Designing a minibinder against a DUF4279 domain-containing protein

A phenylalanine stood among the strands of the site, sharing the surface with tyrosines, small polar residues and charged loops. The target was a DUF4279 domain-containing protein from Alteromonadales, possibly a single domain of it, and the binder was a 93-residue miniprotein. All structures and judgments of binding here came from prediction, and none from experiment.

Target sequence: MIEEISVSVNFCGNKFSPHKAEEVTGLALSNKIEFGDIALSGKYKGKPVPYGSGTLKVPQEINMHERILWLTNALSDKVNTLRKLGADEPHIYIGYFYKEQCNLTLTKREIAAIAKLDLEFCFSCYDISDGE

Starting binder: GESEETLEVNGLKVEVEVLTEEPDEPSFEYTLYVYDPAGGLFLVIEVSRPDDDDDEAEIKVIYSNVPERYAELLARKILSELVRQGVLPPEVL

Structure prediction before any mutation:
């Protein structure tokens, strides 16, 4: 049984600025990194990061069955602008959180809306069953 | 290749920051940066144990792009897999 659905897109690129993307598109991005920020971990730890990134996350107050269409509507006619701002190969990410069995259904409307964005589509299923 | 520097846990990219490891002490402090398959930040997990090795490790989720009610469960699954892979000591659990 699907208990929760998380929907987001990460925008990232060597020339991408998440603050500029917010100003141009009106989108609210989270986890913003600007080029030159000092990295906290990984390959660039203690060094300027050579990219920018930011995430569009569907707000949790949106009903979980409406989140895919919320995202596709929010990004409608903005994806090309984000690519021109330096977002490199963005992917739609969907996390399904389930107990027992993960049964997924995408409606025809959702499939068509996702396809119209011309973005790669990725999803993961997370088992949240205790002791299953 | 870029994949040589990336840890994977159940399809998630993980970067481990070692803040403290003492050769003669059982203490440690790690920060884990966990990314979803699309490259978005998924979780940030701090794991620490003070100098007293009788104390249990403290696990804190300091950032979550998942529903808050699942964040600790997922953090513990990630830590358990990193222990299984030999990346982190079993004392983090």
């Amino acid at each position: 049984m699907i208990e929760e659905i998380s929907v987001s897109v990460n925008f990232c690129g060597n020339k991408f600025s998440p603050h500029k993307a917010e100003e141009v598109t009106g989108l609210a991005l989270s986890n913003k990194i600007e080029f030159g920020d000092i990295a906290l971990s990984g390959k660039y730890k203690g060094k300027p990061v050579p990219y920018g990134s930011g995430t569009l996350k569907v707000p949790q107050e949106i009903n979980m069955h409406e989140r895919i269409l919320w995202l596709t509507n929010a990004l409608s006619d903005k994806v090309n602008t984000l690519r021109k701002l330096g977002a490199d190969e963005p992917h739609i990410y969907i996390g399904y959180f389930y107990k027992e069995q993960c049964n997924l259904t995408l409606t025809k409307r959702e499939i068509a809306a996702i396809a119209k964005l011309d973005l790669e589509f990725c999803f993961s299923c997370y088992d949240i069953s205790d002791g299953e | 290749g870029e994949s040589e520097e990336t840890l994977e846990v159940n399809g998630l990219k993980v970067e481990v920051e070692v803040l403290t490891e003492e050769p003669d002490e059982p203490s440690f402090e790690y920060t884990l940066y966990v990314y979803d398959p699309a490259g978005g930040l998924f979780l940030v997990i701090e794991v620490s144990r003070p100098d007293d090795d009788d104390d249990e490790a403290e696990i804190k989720v300091i950032y979550s792009n998942v529903p808050e009610r699942y964040a600790e469960l997922l953090a513990r699954k990630i830590l358990s897999e990193l222990v299984r892979q030999g990346v982190l000591p079993p004392e983090v659990l």

At the outset, the binder's first helix and the loop before it lay against the target's Phe97, Tyr126 and Ile128. Another binder loop met the target's Tyr93 and Cys122. Each step altered the working design, the best obtained up to then, and was judged against it.

Step 1. Y63S, in the binder's fifth strand, gave what was probably a better binder. Tyr63 had only grazed the target's Asn31, and serine made no lasting contact. The differences lay elsewhere: the binder's Ser64 gained a hydrogen bond to Asn31 and its Phe42 packed against the target's Phe97, although its Tyr70 left the target's Glu4. Removing a bulky ring may have let the neighbours settle. The change was kept.

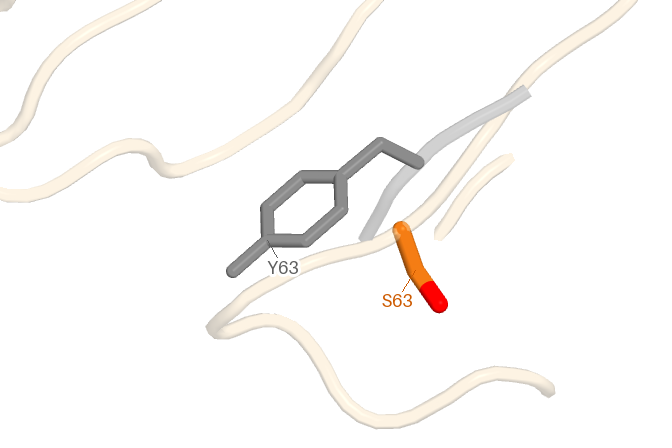
Y63S, with the old binder laid onto the new pose and no target residue near enough to draw; close-ups show old side chains in gray, new ones in orange and target residues in blue. These views use one predicted model apiece and draw its polar contacts as dashes; a bond that most other predictions lack is treated as absent in the text.

Step 2. Consider L19V with F42N, in the second and fourth strands. Predicted affinity fell, and the pair was dropped. Leu19 had merely brushed the target's Lys45, whereas Phe42 had rested against its Phe97 and Tyr126. The variant could not be placed reliably. Trading a ring for a small polar amide could have weakened the aromatic packing, but the two changes were not separated.

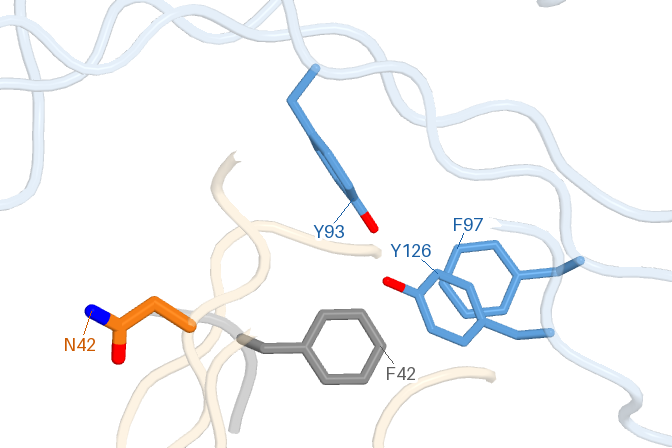
F42N with the target's Tyr93, Phe97 and Tyr126.

Step 3. The model suggested that L19Y left recognition of the target much as it was. Tyrosine, like leucine, only skimmed the target's Lys45, so the larger ring apparently found nothing more to engage. Leu19 stayed.

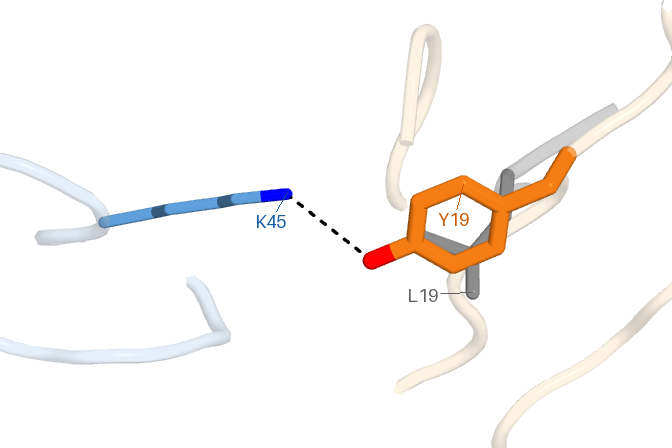
L19Y beside the target's Lys45.

Step 4. E58K, in the fifth strand, was probably a neutral change. Neither glutamate nor lysine held a contact with the target, which plausibly explained why reversing the charge mattered so little. It was not adopted.

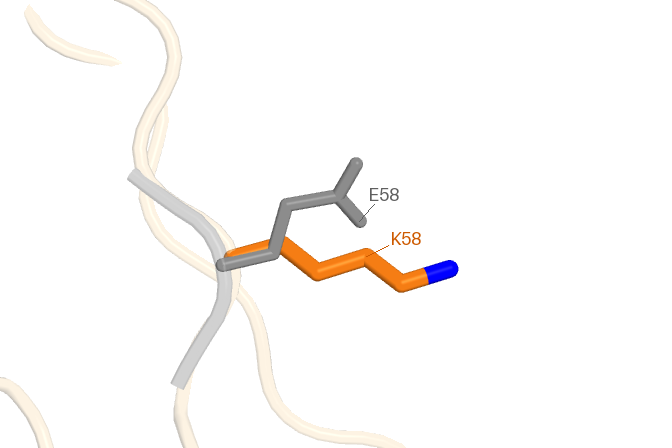
E58K, with no target residue close enough to draw.

Step 5. With L12K and F42Y together, predicted affinity dropped far below that of the working design. Leu12, in the second strand, had packed against the target's Tyr126, and Phe42 against both Tyr126 and Phe97. No dependable pose emerged. A positive charge and an added hydroxyl had arrived at the same aromatic patch, and either might have disturbed it. Both were discarded.

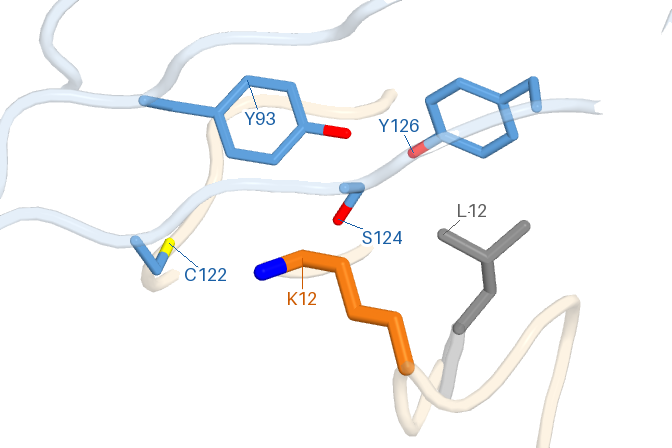
L12K, with the variant laid onto the earlier pose, near the target's Tyr93, Cys122, Ser124 and Tyr126.

Step 6. The model suggested that N65I hindered recognition. Asn65, in the loop before the first helix, had made a hydrogen bond to the target's Ser8. The variant's placement was uncertain, but isoleucine has no side-chain donor or acceptor and probably suited this polar spot poorly. Asparagine was retained.

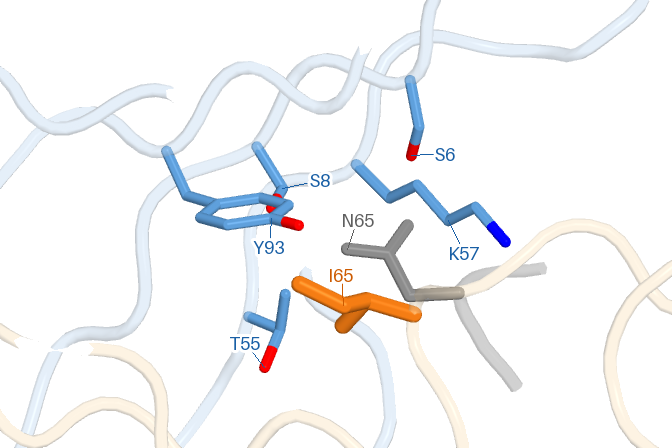
N65I with the target's Ser6, Ser8, Thr55, Lys57 and Tyr93.

Step 7. L74R with K77H, both in the first helix, probably made a far worse binder. Leu74 had packed against the target's Phe97 and Tyr126, while Lys77 had donated a hydrogen bond to the backbone of its Asp127. The complex was no longer modelled with confidence. Arginine may have forced a charge into hydrophobic packing, and histidine may have lacked lysine's reach, though their shares of the loss were unknown. Neither was kept.

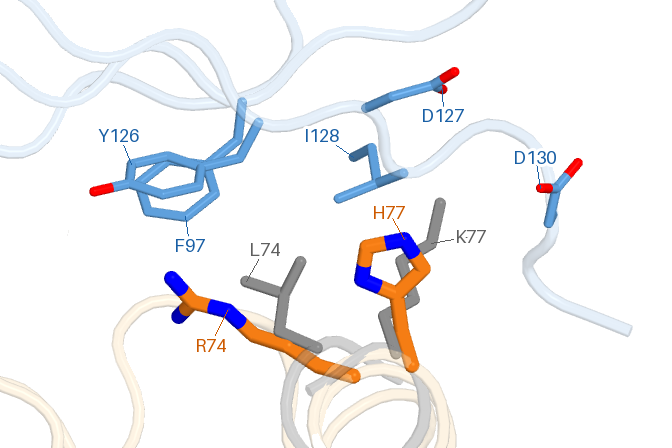
L74R and K77H, laid onto the earlier pose, with the target's Phe97, Tyr126, Asp127, Ile128 and Asp130.

Step 8. Consider V66F, in the loop before the first helix. Predicted affinity rose greatly. Valine had hardly reached the target's Phe97, but phenylalanine packed against Ser6, Tyr93, Gly95, Phe97 and Tyr126. Because glycine has no side chain, Gly95 probably left a hollow among the aromatic residues that a ring could fill. The pose also shifted. The binder's Glu29 replaced Glu17 in a salt bridge with the target's Lys45, and Glu17 moved against Lys43. The binder's Thr31 met the target's Gly42, while its Tyr33 left the target's Ser41. This variant became the working design.

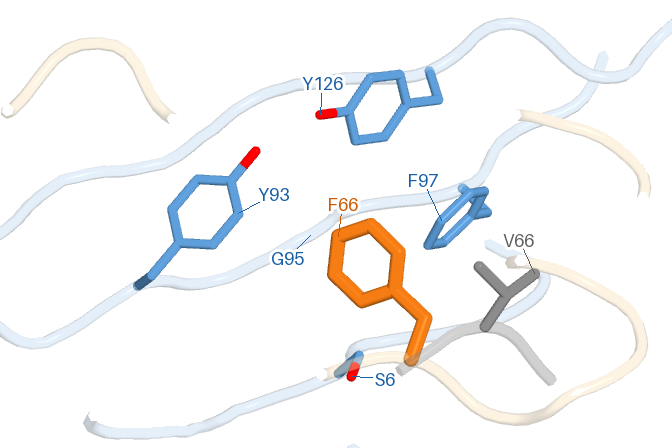
V66F among the target's Ser6, Tyr93, Gly95, Phe97 and Tyr126.

Step 9. The model suggested that V9I, in the first strand, severely hindered recognition. Neither side chain had a steady contact with the target, yet the binder's Glu17 lost its packing on the target's Lys43, and its Asn65 lost a hydrogen bond to the target's Asn10. The contacts did not explain how one extra carbon did so much. Valine stayed.

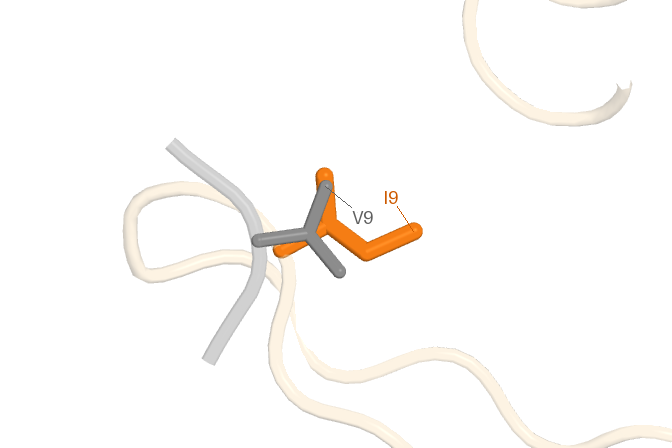
V9I, with no target residue within drawing range.

Step 10. F66L with Y70H probably gave a much worse binder. Phe66 had occupied the space by the target's Gly95, and Tyr70, on the first helix, had lain against its Glu4, Phe97 and Ile128. The variant found no trustworthy pose. Both replacements were smaller, and histidine more polar, so packing around Phe97 may have thinned, although neither change could be blamed alone. Both original rings were retained.

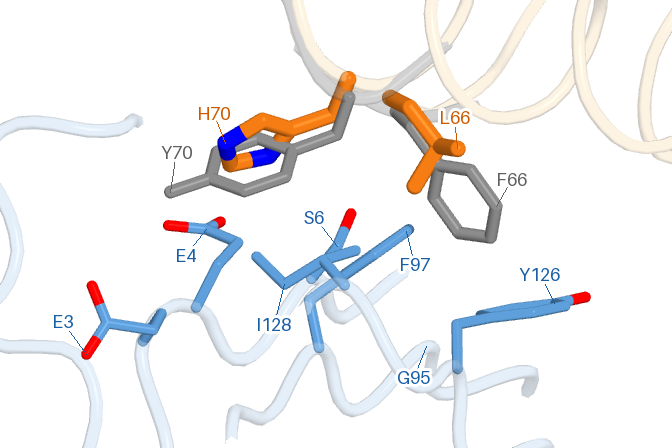
F66L and Y70H, laid onto the earlier pose, with target residues including Glu4, Gly95, Phe97, Tyr126 and Ile128.

Step 11. When N10A and L12E were made together, predicted affinity rose above that of the working design. The binder's Asn10, in a loop, had held no target contact, but Ala10 packed against the target's Tyr126 and Asp127 and formed a backbone-to-backbone hydrogen bond with Asp127. Leu12 had touched Tyr126, whereas Glu12 lay along the target's Ser124, Cys125 and Tyr126 and hydrogen-bonded to the backbone of Cys125. A small residue and a hydrogen-bond acceptor may together have allowed a closer fit along this strand. Elsewhere, the binder's Leu19 and Glu21 reached the target's Gly42, and Leu19 replaced Glu17 against Lys43. The binder's Lys77 gave up its bond to Asp127. Both changes were carried forward, with the credit undivided.

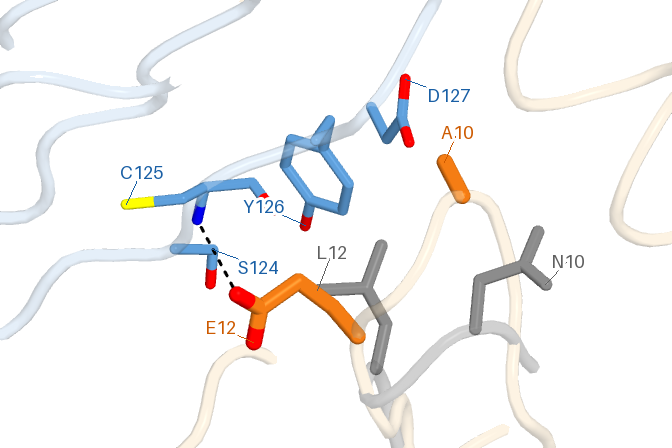
N10A and L12E, with the old binder laid onto the new pose, along the target's Ser124, Cys125, Tyr126 and Asp127.

Step 12. The model suggested that D36E, in the loop after the third strand, greatly hindered recognition. Asp36 had hydrogen-bonded to the target's His91 and packed against His91, Tyr93 and Cys122. Glutamate kept all of this except the Cys122 contact, which the binder's Pro37 also lost. Farther away, the binder's Tyr33 replaced Glu21 and Thr31 against the target's Gly42, and its Pro67 met the target's Glu4. With the charge unchanged, the extra length probably unseated a closely fitted loop. Aspartate stayed.

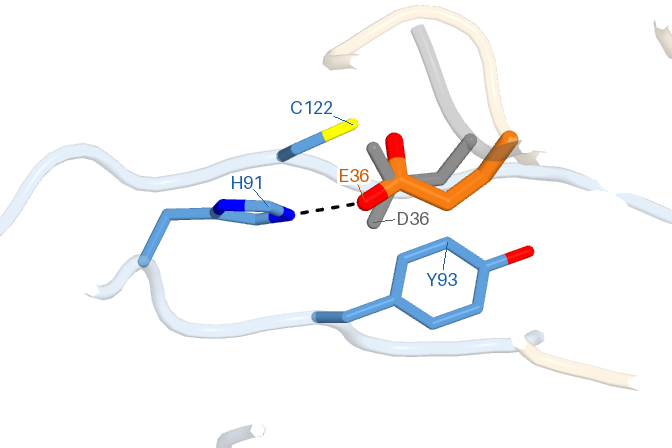
D36E with the target's His91, Tyr93 and Cys122.

Step 13. D36E combined with V44F was probably a far worse binder. Glu36 bonded to the target's Ser124 in place of His91, while the binder's Pro37 and Ala38 came away from Cys122 and His91, respectively. Phe44, in the fourth strand, reached the target's Ser41 and Gly42, where valine had made no contact. That added packing did not offset a loss that D36E alone could have caused, and the pair was dropped.

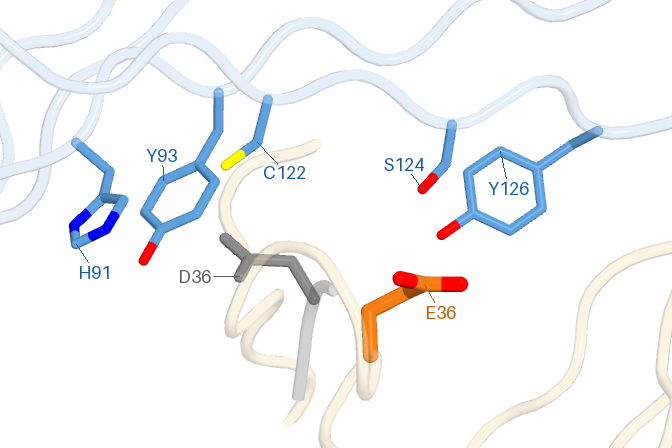
D36E with the target's His91, Tyr93, Cys122, Ser124 and Tyr126.

Step 14. Consider A38L, in the same loop. Predicted affinity neither rose nor fell appreciably. Leucine packed against the target's His91 and Cys122, as alanine had. The binder's Pro67 gained a contact with the target's Glu4, and its Glu21 lost one with Gly42. The position seemed to have room for bulk without rewarding it, and alanine remained.

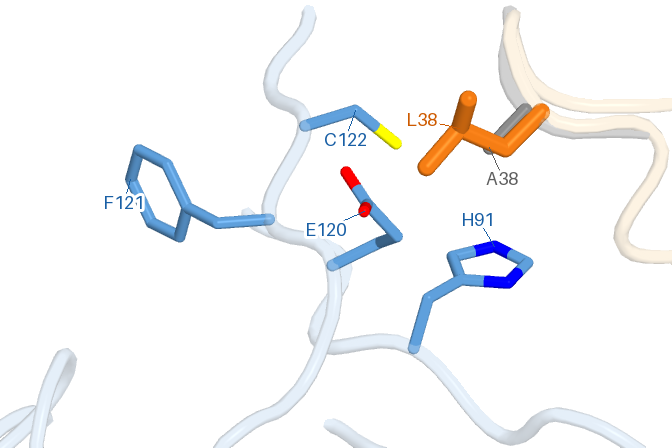
A38L near the target's His91, Glu120, Phe121 and Cys122.

Step 15. The model suggested that E21V, in the second strand, had little effect on recognition. Glutamate had rested against the target's Gly42, and valine made no lasting contact, so this interaction was probably dispensable. The working design stood.

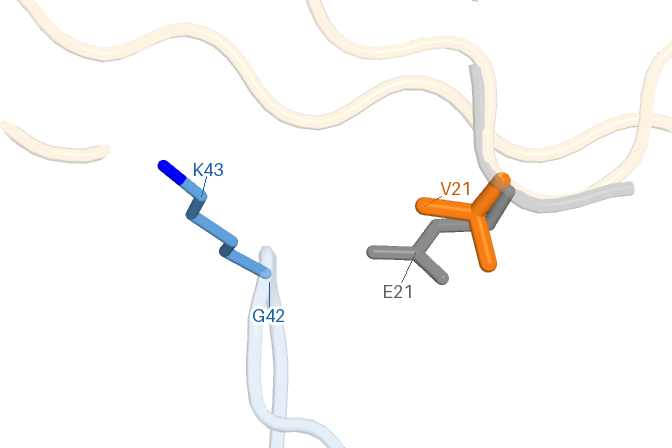
E21V beside the target's Gly42 and Lys43.

Step 16. G40S with E46D was probably neutral. Gly40, in a loop, had grazed the target's His91, and serine formed a hydrogen bond to the target's Asn10. In the fourth strand, shortening Glu46 removed a faint contact with the target's Ser41. The binder's Pro37 also gained packing on the target's Tyr93. The effects may have been small or may have cancelled, and neither change was kept.

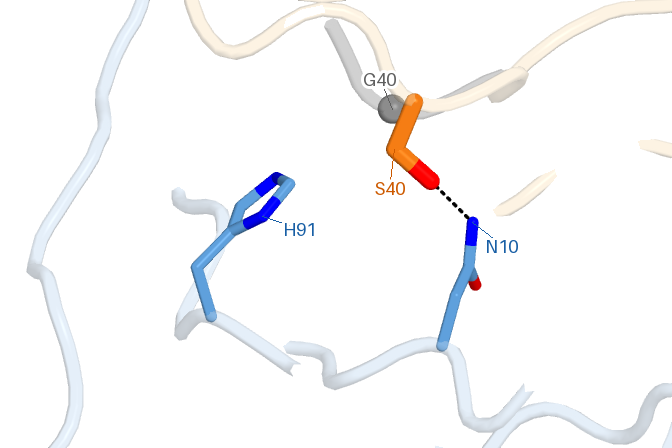
G40S with the target's Asn10 and His91.

Step 17. With Y33S and S63L together, predicted affinity was lowered. Tyr33, in the third strand, had hydrogen-bonded to the backbone of the target's Lys43, which serine was apparently too short to reach. The binder's Leu19 and Glu21 also lost their packing on Lys43 and Gly42, respectively. Leu63 packed against the target's Asn31, which serine had only brushed, but it restored bulk where trimming had helped in step 1. Either change could have been responsible, and both were discarded.

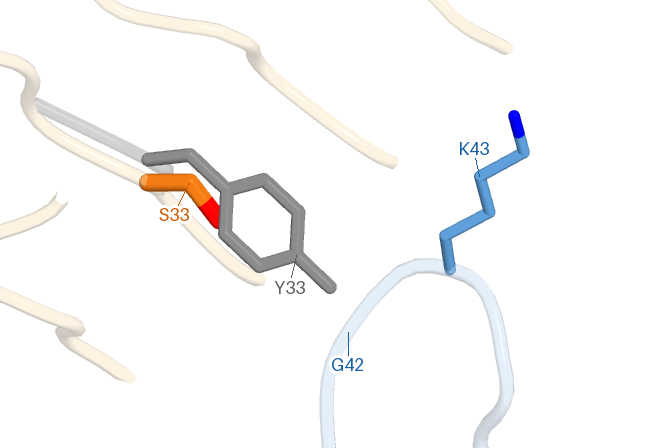
Y33S beside the target's Gly42 and Lys43.

The best design overall came from step 11 and carried N10A, L12E, Y63S and V66F. It was predicted to bind far better than the starting design, and its interface was modelled with confidence.

Final binder: GESEETLEVAGEKVEVEVLTEEPDEPSFEYTLYVYDPAGGLFLVIEVSRPDDDDDEAEIKVISSNFPERYAELLARKILSELVRQGVLPPEVL

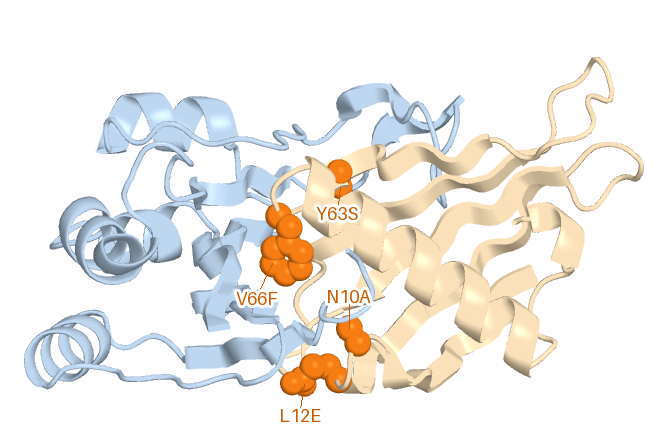
The final complex, with the target in pale blue, the binder in pale orange and side chains that differ from the start as orange spheres.

The predictions favored, above all, a phenylalanine at binder position 66, over the target's Gly95 and among its Tyr93, Phe97 and Tyr126. The binder's Phe42, Tyr70, Leu73 and Leu74 extended this hydrophobic contact from the target's Tyr93 to Ile128. Variants that made positions 42, 70 or 74 more polar fared worse, though always alongside a second change.

Around that centre, the predictions favored polar groups of the right reach. On the binder, these were a short Asp36 for the target's His91, Asn65 for its Ser8 and Asn10, and, less certainly, Tyr33 for the backbone of its Lys43. Ala10 and Glu12 were favored as a pair along the target strand from Ser124 to Asp127, and serine was preferred to tyrosine at position 63. The binder's Glu29 and Lys77 supplied salt bridges to the target's Lys45 and Asp130, though their worth was not tested separately.

The changes to avoid were a longer acid at binder position 36, a hydrophobic replacement for Asn65 and isoleucine for Val9. Single changes at positions 19, 21, 38 and 58 made little predicted difference.